Client: The target is a lipoprotein from Myxococcus: MRIGGSCQGINQYGYCTGDTWVRCDSQEGVVALNCGPGQCRRIAADGSGACRCGSIDANGVCGSATGASVANPRVHFTCATSADVLIASNCATETNSSAGFCSTFVTAFGHQTSCFCNTCSVPNAAGQCRSLCSNPSDCRYFATGNFHTCGF

The starting minibinder is: MSISERRVNRIIRQARKLGGNLKKVIAFLDREFSSETLRELVEFLKGSKNPYRESALLYIKIALARR

Consultant: All structures and binding effects here are model predictions, not experimental findings.

Client: How would you describe the impact of the binder changes Ile62→Val and Arg67→Ser?

Consultant: Strongly negative, by prediction, so the starting design remains our reference. The binder's Ile62, in helix 4, rests against target Leu132, while its terminal Arg67 grazes target Asn124 and Ala125. Shorter valine may cover the leucine less well, but the variant cannot be placed reliably.

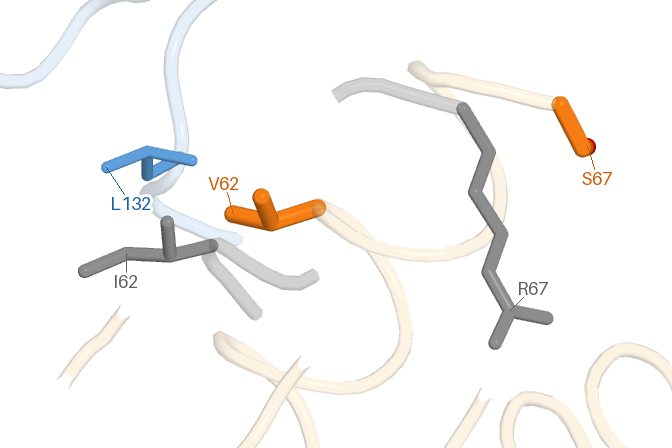
Ile62→Val and Arg67→Ser near target Leu132, with old side chains gray, new ones orange and target residues blue. Dashes in these pictures mark polar contacts in a single prediction; the text follows the consensus of the predictions, so the two can differ.

Client: Is a step with Arg16→Lys, Pro51→Glu and Leu58→Thr favourable for binding?

Consultant: No, it is predicted to be unfavourable and is dropped. Binder position 16 keeps its contact with target Phe109, and position 51 gains firmer contact with target Ala108. However, binder Leu58 packs against target Phe105, which threonine hardly reaches. Losing that hydrophobic contact is a plausible cause.

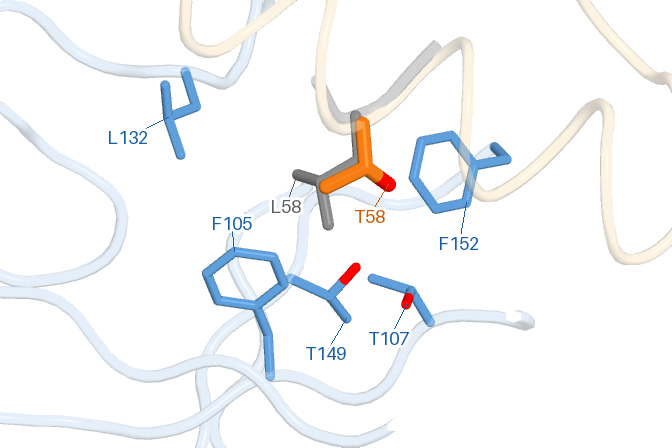
Leu58→Thr near target Phe105, Leu132 and Phe152.

Client: After Gly19→Met, Ser55→Phe and Ala65→Tyr, does the binder bind more or less avidly?

Consultant: Far less avidly, the prediction suggests, with no dependable bound arrangement. The reference stays. Binder Ser55 fits against target Thr107 and Phe109 and hydrogen-bonds to the backbone of target Ala108. Phenylalanine cannot supply that side-chain bond, though all three changes add bulk that could crowd the interface.

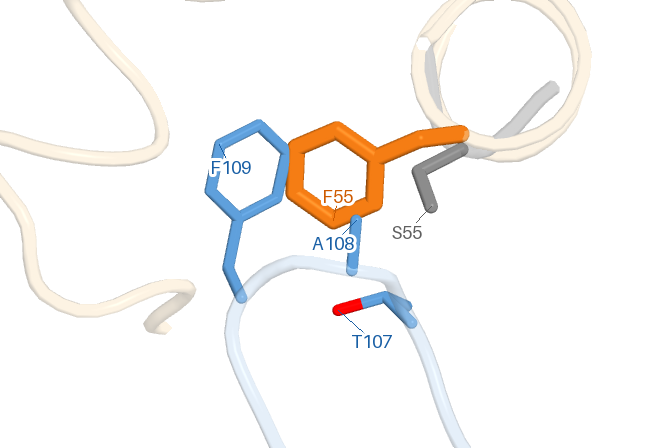
Ser55→Phe overlaid on the reference's pose, with target Thr107, Ala108 and Phe109.

Client: Do Tyr52→Asp and Leu57→Met undermine what the reference does well?

Consultant: Yes, they severely undermine predicted binding, and neither is kept. Binder Tyr52 lies against target Ala108 and Phe109, whereas binder Leu57 has no lasting contact. The new contacts are uncertain, but a short, charged aspartate probably suits that nonpolar patch poorly.

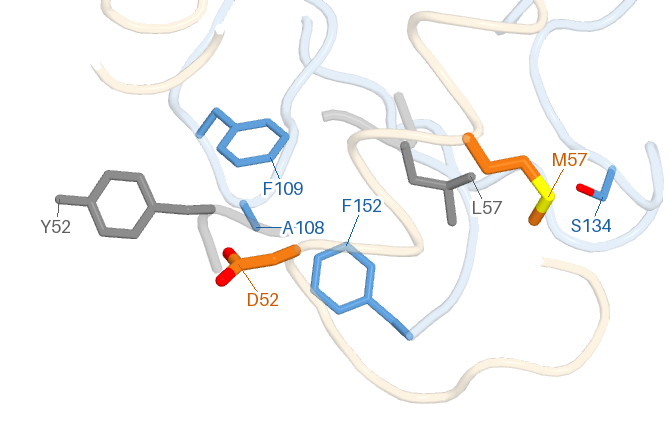
Tyr52→Asp and Leu57→Met near target Ala108, Phe109 and Phe152.

Client: Would Ile62→Glu and Arg66→Tyr help or hurt the interaction?

Consultant: They are expected to hurt greatly, so the reference holds. Binder Arg66 bonds backbone to backbone with target Ala125, which tyrosine could in principle also do. Putting a charge against target Leu132 at binder position 62 seems more suspect, although no trustworthy complex emerges to confirm it.

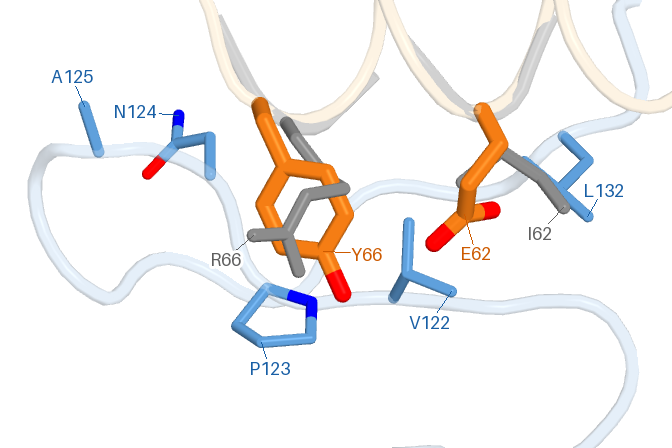
Ile62→Glu and Arg66→Tyr overlaid on the reference's pose, with target Ala125 and Leu132.

Client: What impact do Arg16→Glu and Tyr52→Pro have?

Consultant: A very negative computed one, and both are discarded. The original residues, in helices 1 and 4, both touch target Phe109. Proline removes an aromatic ring and may distort the helix, while glutamate reverses a charge. With the variant's placement unresolved, either could be responsible.

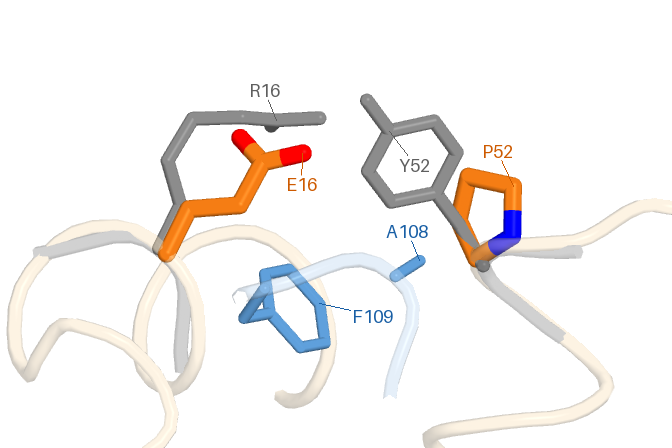
Arg16→Glu and Tyr52→Pro overlaid on the reference's pose, with target Ala108 and Phe109.

Client: Are Tyr52→Gln, Ala65→Val and Arg67→Met favourable?

Consultant: No, highly unfavourable as modelled, with no convincing fit, so none is retained. The binder again loses the ring that meets target Phe109. Its Ala65 also sits against target Leu132, where branched valine may fit awkwardly.

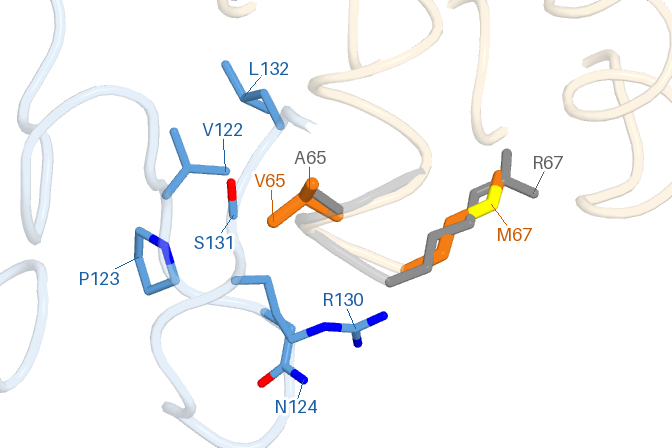
Ala65→Val and Arg67→Met overlaid on the reference's pose, with target Asn124 and Leu132.

Client: After Arg39→Glu and Lys61→Arg, is binding more or less avid?

Consultant: More avid, by prediction, and this becomes the reference. Binder Lys61 only brushes target Leu132 and Cys150. Arginine, with its longer reach and extra hydrogen-bond donors, packs against Cys150 and bonds to its backbone. Elsewhere, binder Arg53 and Glu54 gain contacts with target Phe152 and Phe142 respectively, while binder Ser55 loses its packing with target Phe109. Binder position 39, in helix 3, has no regular target partner, so Arg61 is the likelier contributor, though it is not isolated.

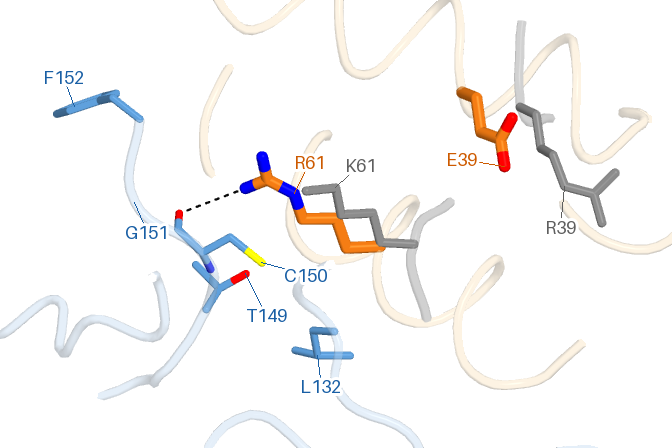
Lys61→Arg and Arg39→Glu, with target Leu132, Cys150 and Phe152.

Client: Do Ser55→Met and Ile62→Met undermine this reference?

Consultant: Yes, expected binding falls sharply, and they are set aside. Methionine lacks the hydroxyl that binder Ser55 offers target Ala108, and may fit target Leu132 less neatly than isoleucine. Both ideas are inferences, since the variant has no credible placement.

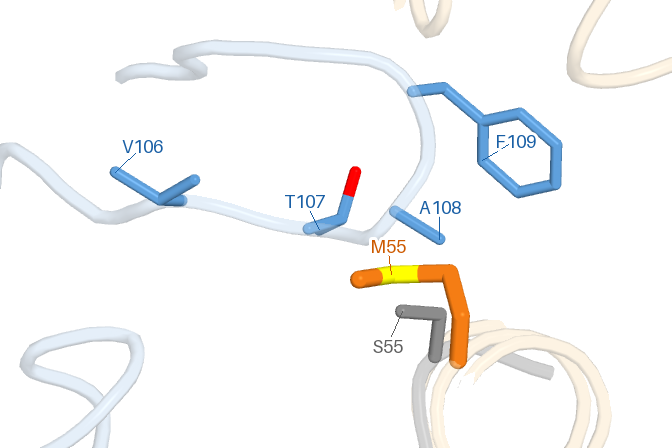
Ser55→Met overlaid on the reference's pose, with target Thr107, Ala108 and Phe109.

Client: Would Leu22→Tyr and Glu54→Asn help or hurt?

Consultant: Hurt, the prediction says, so the reference stands. In helix 2, binder Tyr22 engages target Phe105, Gln112 and Ser114, which leucine only skims, and binder position 54 switches from target Phe142 to Phe152. But the binder's Gly19 and Asn21 lose hydrogen bonds to target Gln112 and Ala58, and its Arg53 leaves target Phe152. The larger ring may gain packing at the neighbouring loop's expense.

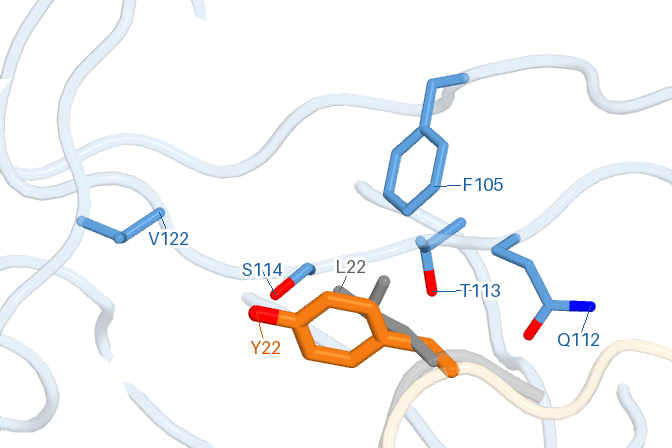
Leu22→Tyr near target Phe105, Gln112 and Ser114.

Client: How would you describe the impact of Ser4→Ala and Ala56→Val?

Consultant: Positive, as computed, and both join the reference. Neither position consistently touches the target before or after, although binder Ser55 regains its packing with target Phe109. Alanine may stabilise helix 1 and valine may adjust how helix 4 sits, but the direct contacts do not explain the gain.

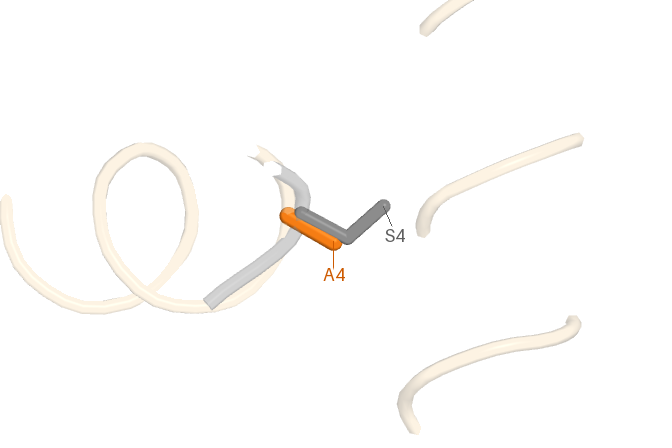
Ser4→Ala, with no target residue close enough to draw.

Client: Is the step with Gly20→Ala and Tyr59→Ile favourable?

Consultant: No, it is predicted to be very unfavourable and is not adopted. Binder Tyr59 hydrogen-bonds to target Thr107 and packs against both it and Phe109; isoleucine keeps only the Phe109 contact. Binder Ala20 preserves the backbone bond to target Gln112, but its loop neighbours lose bonds to target Ala58 and Asn59. New contacts from binder Leu22 and Glu54 apparently cannot compensate.

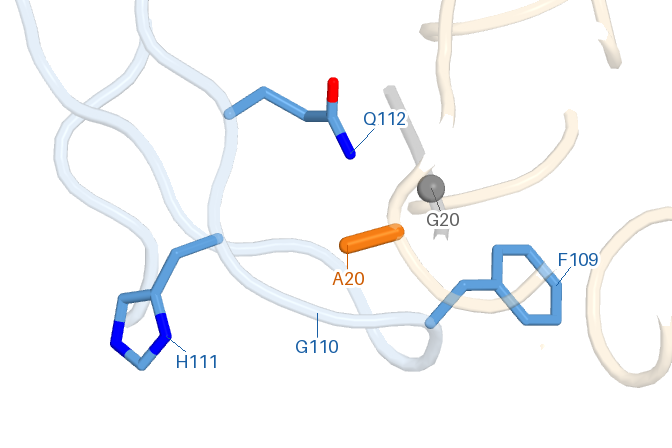
Gly20→Ala near target Phe109, His111 and Gln112.

Client: After Glu54→Lys, Tyr59→Asn and Ile62→Leu, does it bind more or less avidly?

Consultant: Much less avidly in the model, leaving the reference unchanged. No clear binding arrangement emerges. Asparagine is probably too short to replace tyrosine across target Thr107 and Phe109, though the charge reversal or the altered branching beside target Leu132 could also matter.

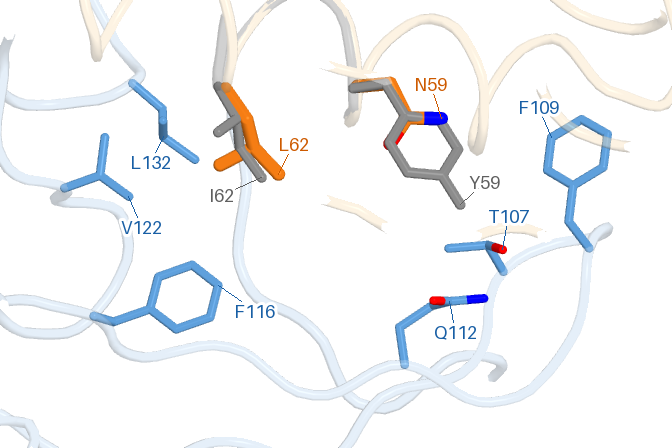
Tyr59→Asn and Ile62→Leu overlaid on the reference's pose, with target Thr107, Phe109 and Leu132.

Client: Do Arg16→Thr, Glu54→Val and Leu57→Trp undermine the reference?

Consultant: Yes, they weaken predicted binding and are dropped. Binder Trp57 reaches target Thr149 as well as Phe152, and binder Leu22 and Val56 gain contacts. However, binder Thr16 scarcely meets target Phe109, binder Val54 has no stable partner, and binder Gly19 loses backbone bonds to target Asn59 and Gln112. The losses seem to outweigh the added packing.

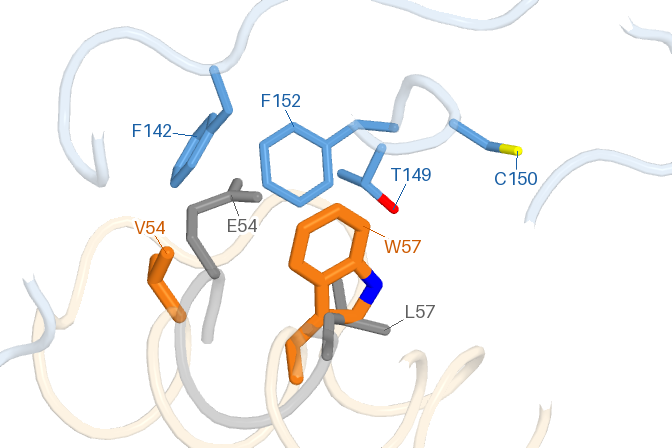
Leu57→Trp and Glu54→Val near target Phe142, Thr149 and Phe152.

Client: Would Arg16→Asp and Glu54→Arg help or hurt?

Consultant: Hurt badly, by prediction, so neither stays. Aspartate lacks the long hydrocarbon stretch that binder Arg16 can lay against target Phe109. Binder Glu54 only skirts target Phe142 and Phe152, but without a reliable complex its replacement cannot be ruled out as a cause.

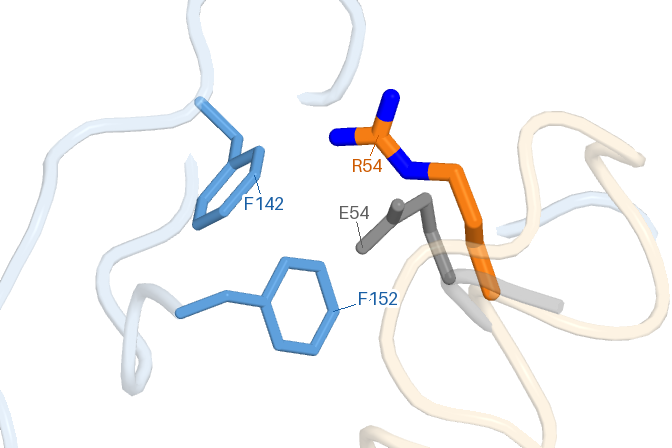
Glu54→Arg overlaid on the reference's pose, with target Phe142 and Phe152.

Client: What is the impact of Arg16→Lys, Thr37→Glu and Glu54→Ile?

Consultant: Positive in the model, making this the reference. Binder Lys16, long like arginine, maintains contact with target Phe109, and binder Val56 joins it there. Binder Ile54 lightly touches target Phe147, position 37 stays off the interface, and binder Arg53 and Leu57 lose their packing with target Phe152. Fuller coverage of Phe109 may help, but no single change can take the credit.

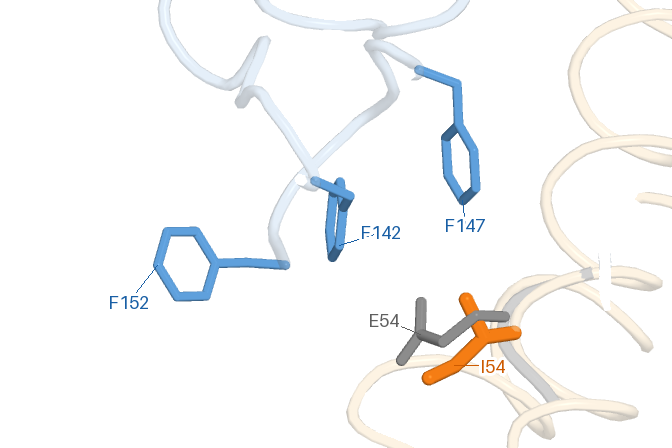
Glu54→Ile near target Phe142, Phe147 and Phe152.

Client: Are Ile12→Leu and Gly20→Ala favourable?

Consultant: No, strongly unfavourable by prediction, and the reference remains. Binder Leu12 still meets target Phe109, and binder Ala20 still bonds to target Gln112. Yet binder Lys16 loses Phe109, binder Asn21 loses its bond to target Asn59, and binder Lys49 approaches the similarly charged target Arg140. Both Ala20 variants lose that Asn59 bond, suggesting the loop relies on glycine's flexibility.

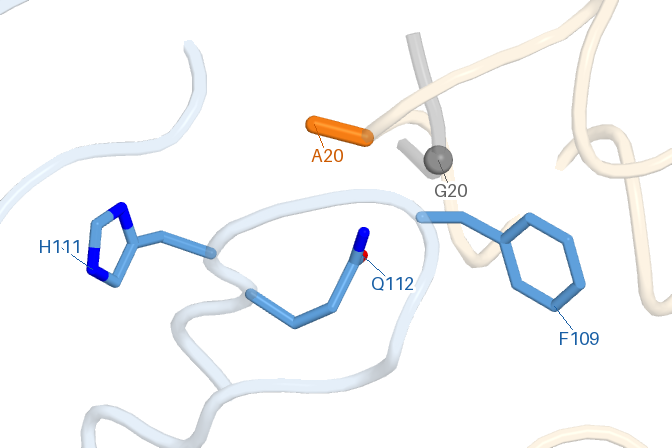
Gly20→Ala beside target Phe109, His111 and Gln112.

Client: Which design comes out best overall?

Consultant: The one carrying Ser4→Ala, Arg16→Lys, Thr37→Glu, Arg39→Glu, Glu54→Ile, Ala56→Val and Lys61→Arg. It has a confidently modelled interface and is predicted to bind far better than the start.

Its sequence is: MSIAERRVNRIIRQAKKLGGNLKKVIAFLDREFSSEELEELVEFLKGSKNPYRISVLLYIRIALARR

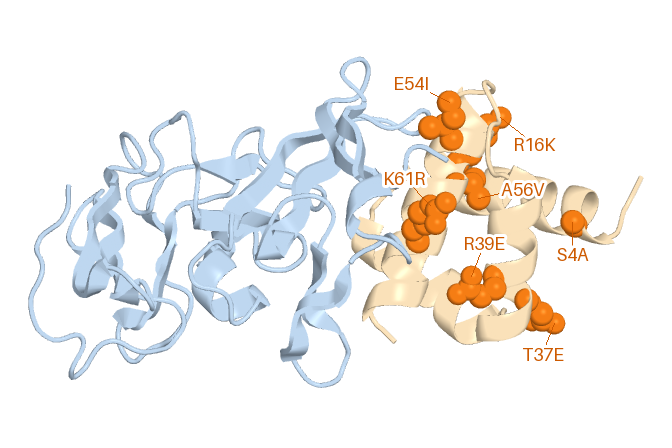
The whole final complex, with the target pale blue, the binder pale orange and side chains that differ from the start as orange spheres.

Client: What does this target want from a binder?

Consultant: The predictions favour surrounding target Phe109 with nonpolar surface, supplied by binder Ile12, Ala15, Tyr52, Val56 and a long lysine or arginine at 16. Alongside, the binder's small Ser55 and aromatic Tyr59 hydrogen-bond to target Ala108 and Thr107. Hydrophobic binder Leu58 covers target Phe105 and Phe147, while binder Ile62 and Ala65 cover target Leu132.

They also favour the binder's Gly20, Asn21 and Leu22 for hydrogen bonds to target Gln112 and Asn59, and its Arg66 backbone pairing with target Ala125. Binder Arg61 packs against target Cys150 and, in the final design, bonds to the backbone of target Phe152.

On the binder, they argue against bulk at 55, acids at 16, a small polar residue at 58, and replacing Gly20, Tyr52, Tyr59 or Ile62. Because every step combines changes, each of these preferences remains an inference.